The binder covers a mostly helical face of a metallopeptidase family protein from an unclassified Anaerotignum (the sequence may be one domain of it). This surface runs from a hydrophobic patch, across a helix rich in charged side chains, to a short strand and its neighboring loops. Structures and outcomes here are computed, and every verdict on binding is a prediction rather than a measurement.

Target sequence: MISMEEFEILADQVANEIPSVFYNGLNGGIRLKEEERLHPLSREKAPVYILGLYIKDEFLGCRIELYYGSFAKVCRNFVKERMIKEIRDVLRHEFQHHVEIMCGNIDLILEDEKELKKIEKRRRRNM

Starting binder: NEITPEMARAMREILRRLSPRGRARTREEAILAELEDLLFADEEPELEEEMHRIAESIEEALAQ

Predicted structure:
């Protein structure tokens, strides 16, 4: 299993592969945690590890967390190239959550604008 | 300079294509994901290039 230090190096390399525009609104960045994190549906003999999370905090903003301890449990026999690919897959998945939040915010703005246009159109017809 | 609805939707679509399933959480799921990645390996380089082209187009638009 790679060390936490090696994991940090690989995660930084993978993070640099993602174009800067995808980081828009990700004010908490990508944080690497040494701990493992179990999914609430884990069973004693069938643990489910969370490798990454997208977190939207009302006060602290948006961030991605990666859990080295979870990678150590799930990916302990992975060679370096396979570990890089796993980190990449997890990071891309967390960025999906972030972009979904971007899209949701934009959709609400567009819905408000459509309603305003409907009101304006009715006013012109009633003139 | 803000990200437009078209930009955000393009970003969403390319990431969905690059990551068509959830992340692995068990050793069994990690093995399954590796097998599926091998089956679709030919498509990933083209999708990565498209992601970068989309990003460059957005960056140019935001700089104007």
């Amino acid at each position: 299993m790679i060390s936490m230090e090696e994991f940090e190096i690989l995660a930084d390399q993978v993070a640099n592969e993602i174009p800067s525009v995808f980081y828009n609104g990700l004010n908490g960045g990508i944080r690497l945690k040494e701990e493992e994190r179990l999914h609430p549906l884990s069973r004693e003999k069938a643990p489910v590890y969370i490798l990454g999370l997208y977190i939207k905090d009302e006060f602290l903003g948006c961030r991605i967390e990666l859990y080295y301890g979870s990678f150590a449990k799930v990916c302990r026999n992975f060679v370096k190239e396979r570990m890089i690919k796993e980190i990449r897959d997890v990071l891309r998945h967390e960025f999906q959550h972030h972009v979904e939040i971007m899209c949701g915010n934009i959709d609400l703005i567009l819905e408000d604008e459509k309603e305003l246009k409907k009101i304006e159109k009715r006013r012109r017809r009633n003139m | 300079n803000e990200i437009t609805p078209e930009m955000a939707r393009a970003m969403r679509e390319i990431l969905r294509r690059l990551s068509p399933r959830g992340r692995a959480r068990t050793r069994e799921e990690a093995i399954l994901a590796e097998l599926e990645d091998l089956l679709f390996a030919d498509e990933e380089p083209e999708l990565e290039e498209e992601m970068h082209r989309i990003a460059e187009s957005i960056e140019e638009a935001l700089a104007q």

The binder has three helices, with a loop between the first two that lies along the target. All changes are to binder residues. Each mutant is built on and compared with the incumbent, the best design so far.

## Mutant 1

Arg12→Lys/Glu59→Lys is predicted to be severely damaging. In the incumbent, Arg12 in helix 1 forms a salt bridge with target Glu100, and Glu59 in helix 3 hydrogen-bonds to target Ser20. One change keeps its charge and the other reverses it, but the mutant cannot be placed reliably, so the cause is unclear.

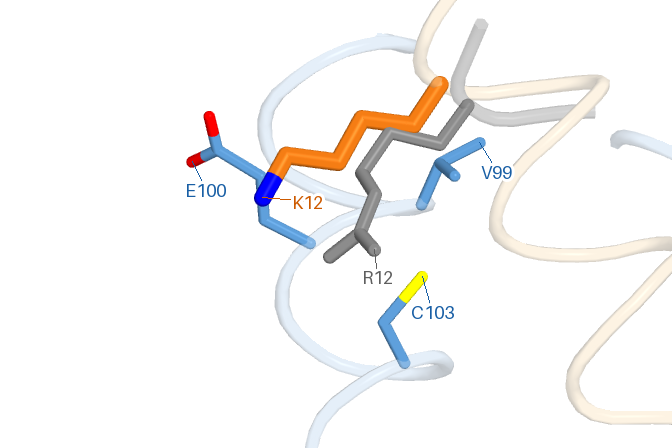
Arg12→Lys near target Val99, Glu100 and Cys103, with the old side chain gray, the new one orange and target residues blue. In every panel, a dashed line is a polar contact in that particular model; the text counts only contacts that most of the models share.

## Mutant 2

Arg23→Lys/Arg27→Pro is predicted to be tolerated, and the incumbent stays. Loop residue Lys23 lies against target Leu53, His93 and Glu94, without arginine's hydrogen bond to His93 or salt bridge to Glu94. In helix 2, Pro27 removes a positive charge from beside target Arg76. Losses and relief may cancel.

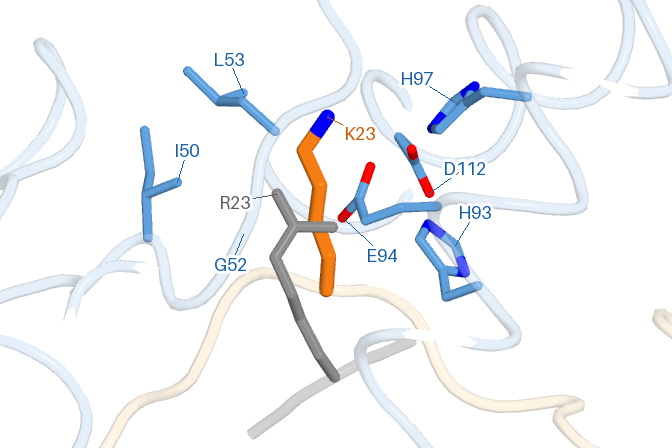
Arg23→Lys with target Leu53, His93 and Glu94.

## Mutant 3

Predicted affinity for Gly22→Asp/His52→Tyr/Ile58→Tyr is far lower. Loop residue Gly22 grazes target His93, while His52 and Ile58 in helix 3 rest on target Pro19 and Val21. All the replacements are larger and might crowd the interface, though no dependable pose confirms this.

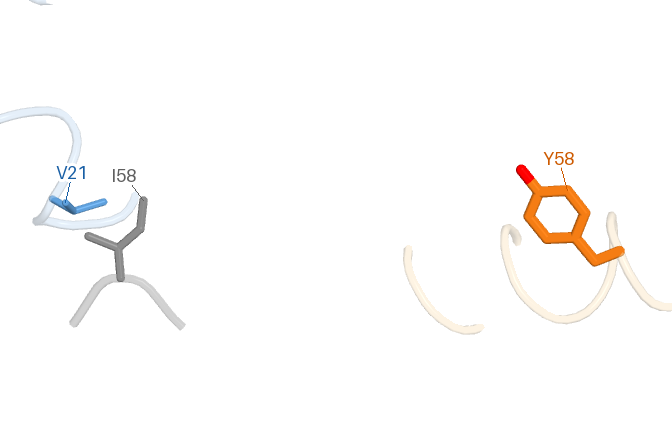
Ile58→Tyr beside target Val21, overlaid on the incumbent's pose.

## Mutant 4

Arg23→Gln/His52→Ile/Ala55→Tyr is predicted to diminish binding greatly, and the binder's placement becomes uncertain. Glutamine lacks the charge that pairs Arg23 with target Glu94. His52 and Ala55 both meet target Pro19, where a tyrosine may not fit in alanine's space.

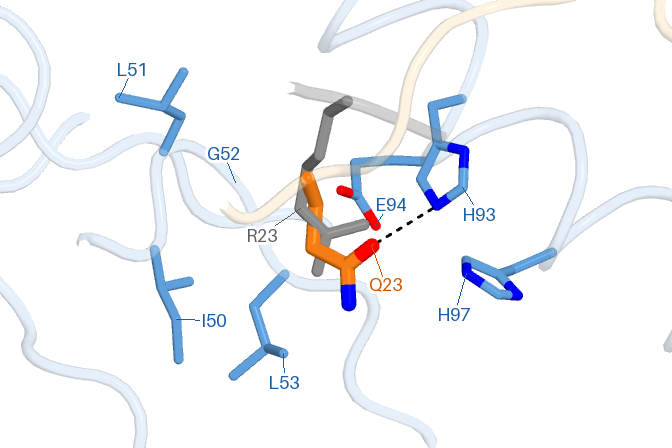
Arg23→Gln with target Leu53, His93 and Glu94.

## Mutant 5

With Met11→Ile/His52→Phe, predicted affinity is lower. Met11 in helix 1 nestles among target Val21, Phe22, Val99 and Met102, a patch that its flexible chain may fit better than branched isoleucine. Phe52 also removes a polar ring from beside target Pro19. No trustworthy model emerges to separate these effects.

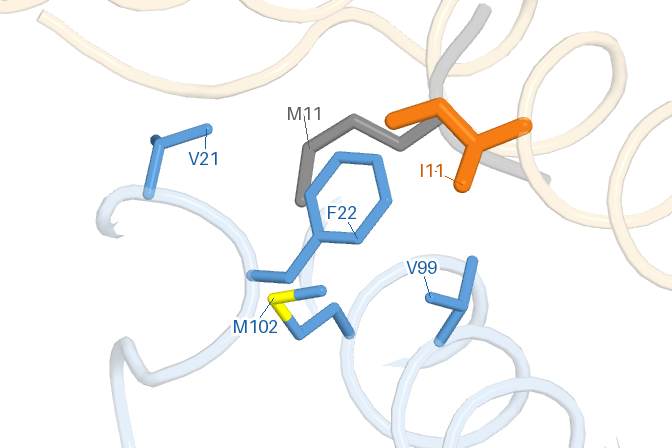
Met11→Ile among target Val21, Phe22, Val99 and Met102.

## Mutant 6

Pro5→Val/Leu18→Gln/Ala30→Trp/Glu44→Asp is predicted to be highly damaging. The changes span all three helices. Pro5 contacts target Ile106 and Leu110, Leu18 and Glu44 engage target Arg92, and Ala30 skims target Phe78. Added bulk at 30 or shorter reach at 44 could matter, but the pose is too uncertain to tell.

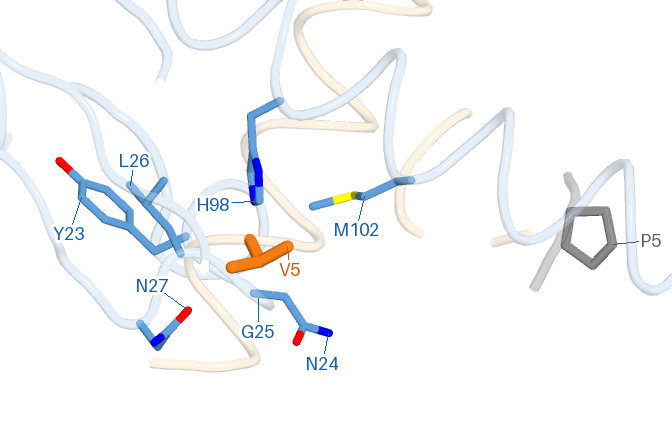
Pro5→Val overlaid on the incumbent's pose, with target Asn24, His98 and Met102.

## Mutant 7

Leu15→Phe/Arg16→Asn/Glu34→Gly is predicted to diminish binding. In helix 1, Phe15 keeps leucine's side-chain contacts with target Phe22, Phe95, Gln96 and Val99, but the backbone hydrogen bond to Gln96 disappears. Asn16 trades a salt bridge with target Glu100 for a hydrogen bond to Gln96. Gly34 nearly loses touch with target Arg82 and may loosen helix 2, since glycine favors helices poorly.

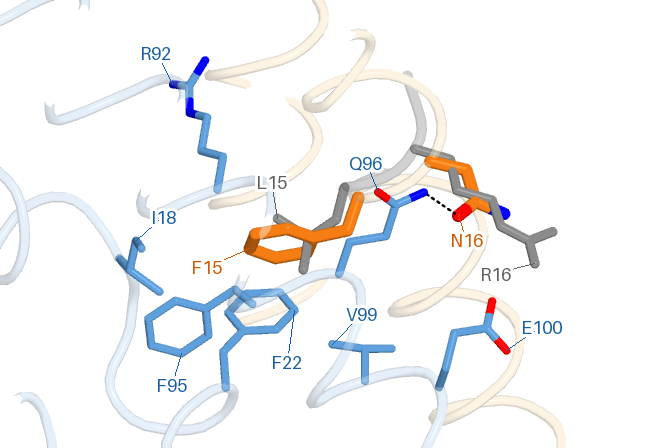
Leu15→Phe and Arg16→Asn with target Phe22, Phe95, Gln96 and Glu100.

## Mutant 8

Ile3→Phe/Ala8→Leu/Glu44→Asp gives lower predicted affinity. Near the binder's N-terminus, Phe3 and Leu8 both reach target Met102, while binder Met11 loses it. The shorter Asp44 drops the salt bridge with target Arg92. The added hydrophobic contact apparently fails to offset the losses.

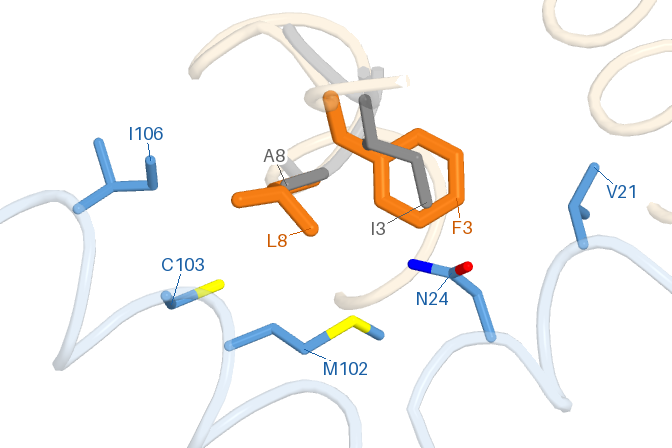
Ile3→Phe and Ala8→Leu with target Val21, Met102 and Ile106.

## Mutant 9

Arg12→Glu/Arg25→Gln leaves predicted affinity about the same, and the incumbent stands. Glu12 puts a like charge beside target Glu100, suggesting that the original salt bridge is dispensable. In the loop, Gln25 retains the contact with target Val48 and the backbone hydrogen bond to target Tyr49, a bond that needs no particular side chain.

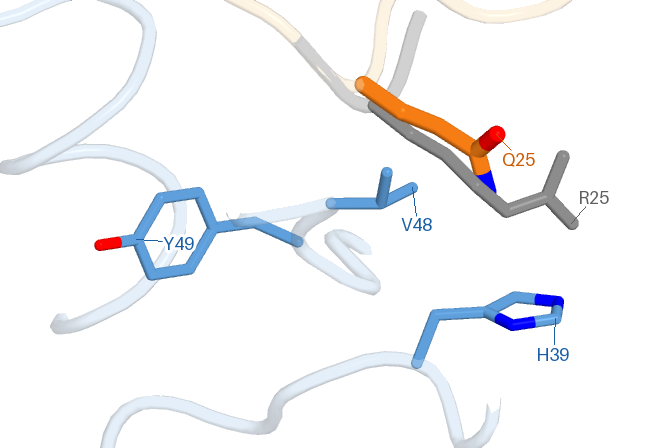
Arg25→Gln with target His39, Val48 and Tyr49.

## Mutant 10

For Ile3→Ala/Arg16→Lys/Arg23→Glu, predicted affinity is much lower, with no reliable pose. Alanine trims the side chain that meets target Asn24, and lysine keeps the charge facing target Glu100. Glu23 would bring an acid up to target Glu94, a plausible but unisolated cause.

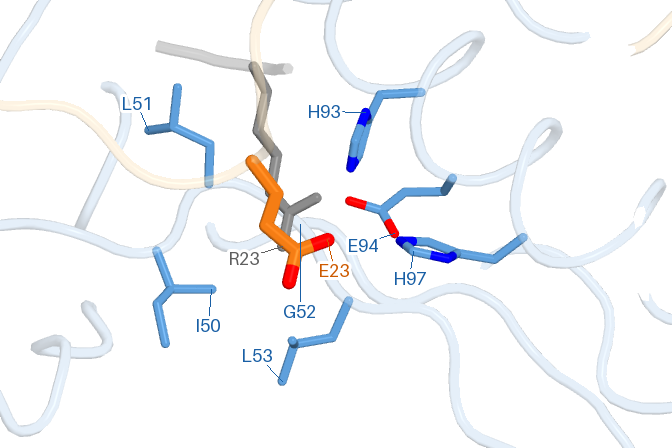
Arg23→Glu with target His93, Glu94 and His97.

## Mutant 11

Ala10→Arg/Arg12→Trp/Thr26→Ser/Leu38→Ala is predicted to be advantageous and becomes the incumbent. Trp12 lies against target Gln96 and Glu100 and hydrogen-bonds to the latter, replacing the salt bridge. Ser26 touches target Val48 more lightly than threonine does, and positions 10 and 38 make no lasting contact before or after. Tryptophan's broad ring is a likely contributor, but all four changes carry forward together.

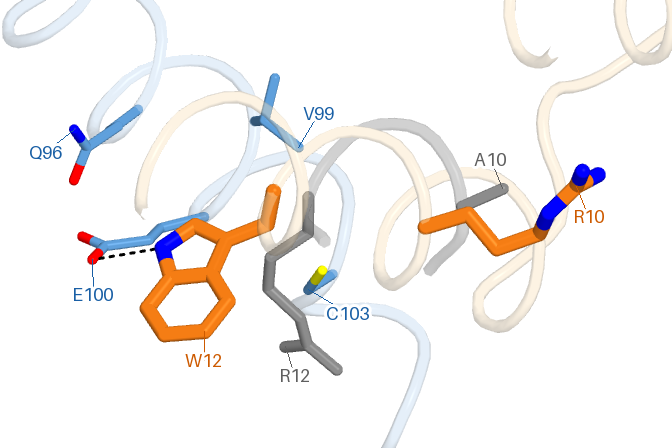
Arg12→Trp and Ala10→Arg with target Gln96, Val99 and Glu100.

## Mutant 12

Arg16→Pro/Leu18→Glu/Ala33→Met is predicted to be very damaging, and no clear complex forms in the model. Arg16 now only brushes target Gln96, and Ala33 has no steady partner. Proline may distort helix 1, however, and Glu18 removes the hydrophobic side chain that rests against target Arg92.

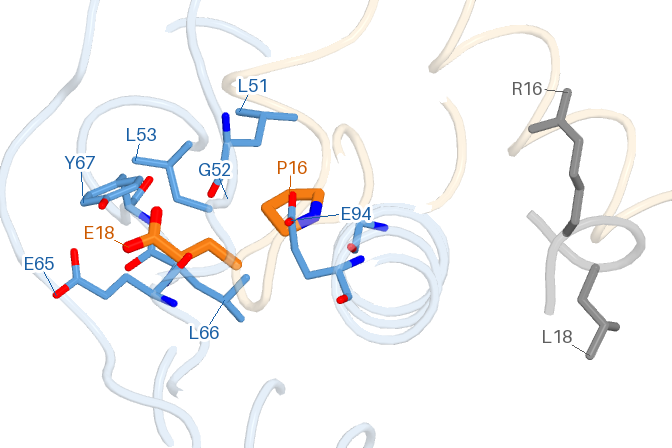
Leu18→Glu and Arg16→Pro overlaid on the incumbent's pose, with target Leu53, Val90 and Glu94.

## Mutant 13

Ile3→Leu/Arg27→Pro/Glu34→Ala is predicted to boost binding greatly, and this mutant takes over as incumbent. Leu3 keeps isoleucine's contacts with target Asn24 and Met102. Pro27 meets target Tyr49, where arginine lay against target Val74 and near the like-charged Arg76. Ala34 still touches target Arg82 but gives up the salt bridge. The contacts do not readily explain so large a gain.

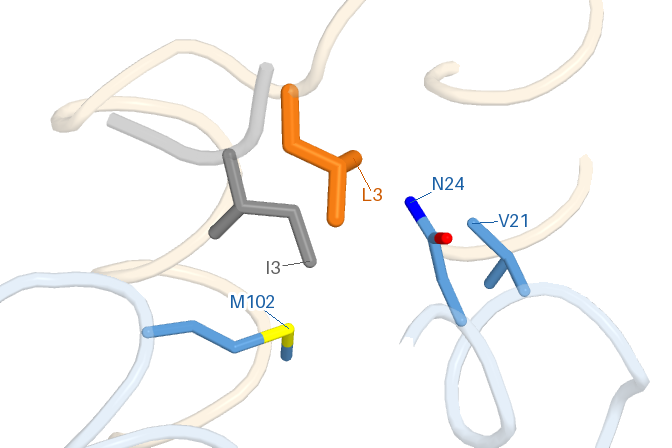
Ile3→Leu with target Val21, Asn24 and Met102.

## Mutant 14

Predicted affinity is far lower with Arg23→Ser/Glu29→Tyr/Ala34→Trp/Asp37→Trp. In the incumbent, Arg23 bonds to target Glu94 and His97, Glu29 pairs with target Arg122, and Asp37 pairs with target Arg82 and Lys85. The mutant, whose position is unresolved, strips those charges and puts bulky rings on helix 2.

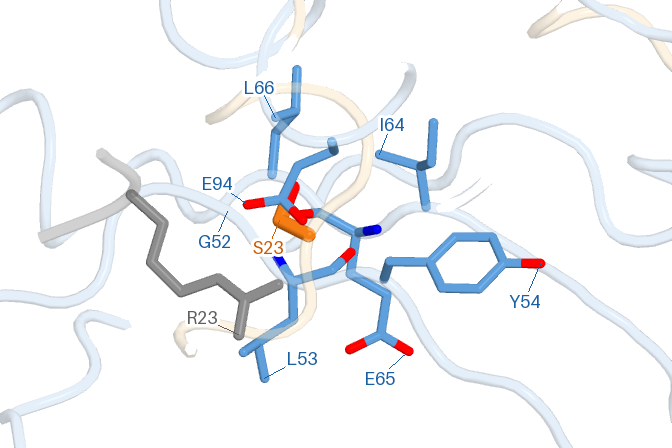
Arg23→Ser overlaid on the incumbent's pose, with target Leu53, Tyr54 and Glu94.

## Mutant 15

Leu18→Arg/Arg23→Gln/Ala24→Lys/Arg25→Leu is predicted to diminish binding sharply. Arg18 would face the like-charged target Arg92, and Lys24 adds bulk at target Ile50. Arg23 and Arg25 can no longer supply their salt bridges to target Glu94 and Glu86. Without a credible pose, these remain possible causes only.

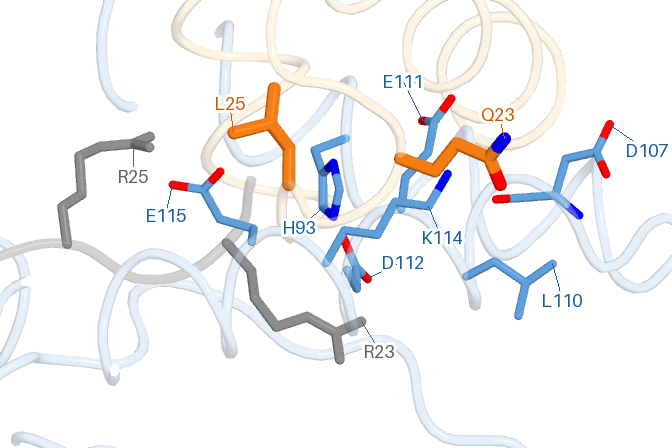
Arg23→Gln and Arg25→Leu overlaid on the incumbent's pose, with target His93, Asp107 and Glu111.

## Mutant 16

Leu3→Ile/Pro27→Arg is predicted to be advantageous, making this the new incumbent. Ile3 adds contact with target Val21. Arg27 leaves proline's partner, target Tyr49, and hydrogen-bonds to the backbone of target Val74 and Arg76. Both changes are reversions, so this design differs from mutant 11 only by Glu34→Ala, which therefore earns the credit for the net predicted gain. Perhaps the small, helix-favoring alanine lets helix 2 settle closer, as binder Ile31 now reaches target Phe78.

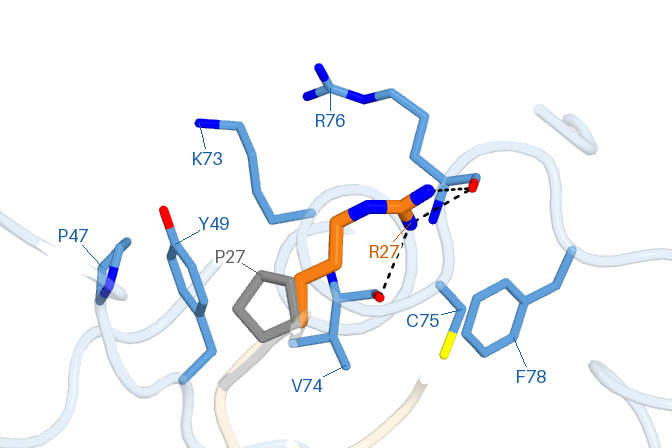
Pro27→Arg with target Tyr49, Val74, Arg76 and Phe78.

## Mutant 17

Ala24→Ile/Glu28→Asp has lower predicted affinity. Loop residue Ala24 sits against target Ile50, whereas isoleucine contacts target His39 and Val48 instead. Asp28 in helix 2 loses glutamate's faint touch on target Ala46. The larger residue may shift the loop unfavorably.

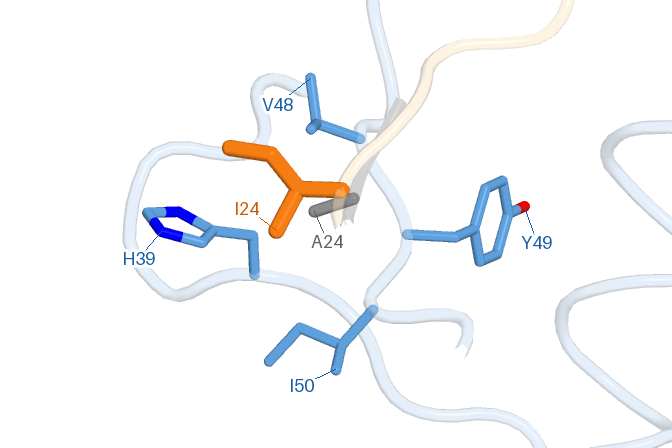
Ala24→Ile with target His39, Val48 and Ile50.

## Mutant 18

Pro5→Met/Arg27→Ile/Ala34→Arg/Glu44→Arg is predicted to be strongly damaging. Met5 gains contact with target Cys103 and Ile106, but Ile27 cannot make arginine's hydrogen bonds to the target backbone. Arg34 and Arg44 bring positive charge up to target Arg82 and Arg92, the latter change erasing a salt bridge. Helix 2 also loses target Phe78 and Lys85, consistent with repulsion.

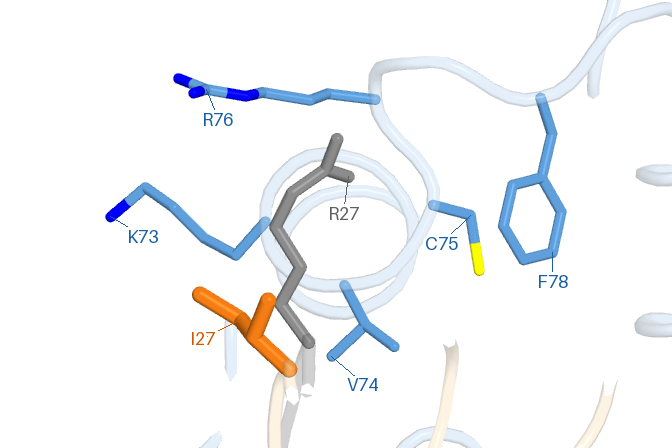
Arg27→Ile with target Lys73, Val74 and Arg76.

## Mutant 19

Ser19→Arg/Arg23→Tyr/Glu28→Leu is predicted to diminish binding severely, leaving the pose in doubt. Loop residue Ser19 fits against target Asp89 and Arg92 and hydrogen-bonds to the Asp89 backbone, where arginine may be too large. Tyr23 cannot form the salt bridge to target Glu94. Glu28 has little contact to lose.

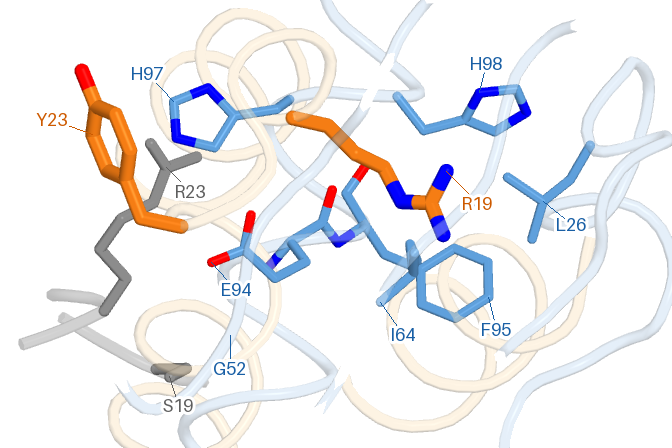
Arg23→Tyr and Ser19→Arg overlaid on the incumbent's pose, with target Glu94, Phe95 and His97.

## What the predictions favor

The best design is mutant 16, which carries Ala10→Arg/Arg12→Trp/Thr26→Ser/Glu34→Ala/Leu38→Ala. Its interface is modelled with confidence, and its predicted affinity is far higher than the starting binder's.

Final binder: NEITPEMARRMWEILRRLSPRGRARSREEAILAALEDALFADEEPELEEEMHRIAESIEEALAQ

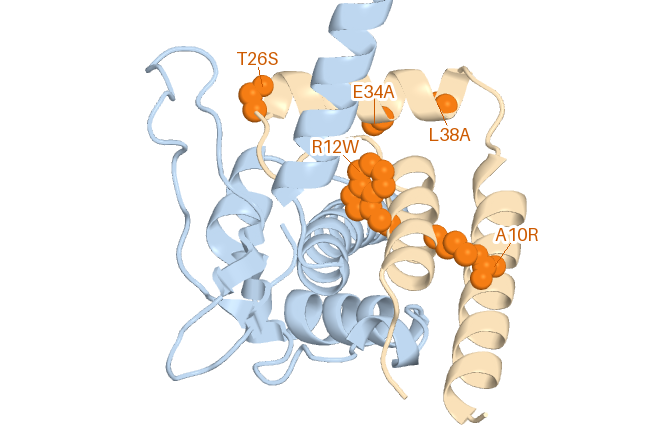
The final complex, with the target pale blue, the binder pale orange and the side chains that differ from the start as orange spheres.

The predictions favor hydrophobic cover for the patch around target Val21, Phe22, Phe95, Val99 and Met102, supplied by binder Ile3, Met11, Leu15 and Ile58. Binder Trp12 suits the neighboring target Gln96 and Glu100, and binder Met51, His52 and Ala55 enclose target Pro19.

In the binder's loop, they favor small residues at 19 and 24, backbone pairing with target Tyr49 and Leu51, and a long positive side chain at 23 facing target Glu94. Lysine is tolerated there, while every mutant with a neutral or acidic replacement fares far worse, though always alongside other changes.

Against the target's basic residues, they favor binder Asp37 near Arg82 and Lys85, and binder Glu44 and Glu48 near Arg92. Not every salt bridge helps: alanine at binder position 34 is preferred to glutamate, the one gain traceable to a single change. Binder Arg27 is compatible with nearby target Arg76, probably because it bonds to the backbone.

The features to avoid, inferred from mutants with several changes, are added positive charge facing target Arg82 or Arg92, a shortened acid at binder position 44, proline in the middle of helix 1, and bulk where small binder residues sit close to the target.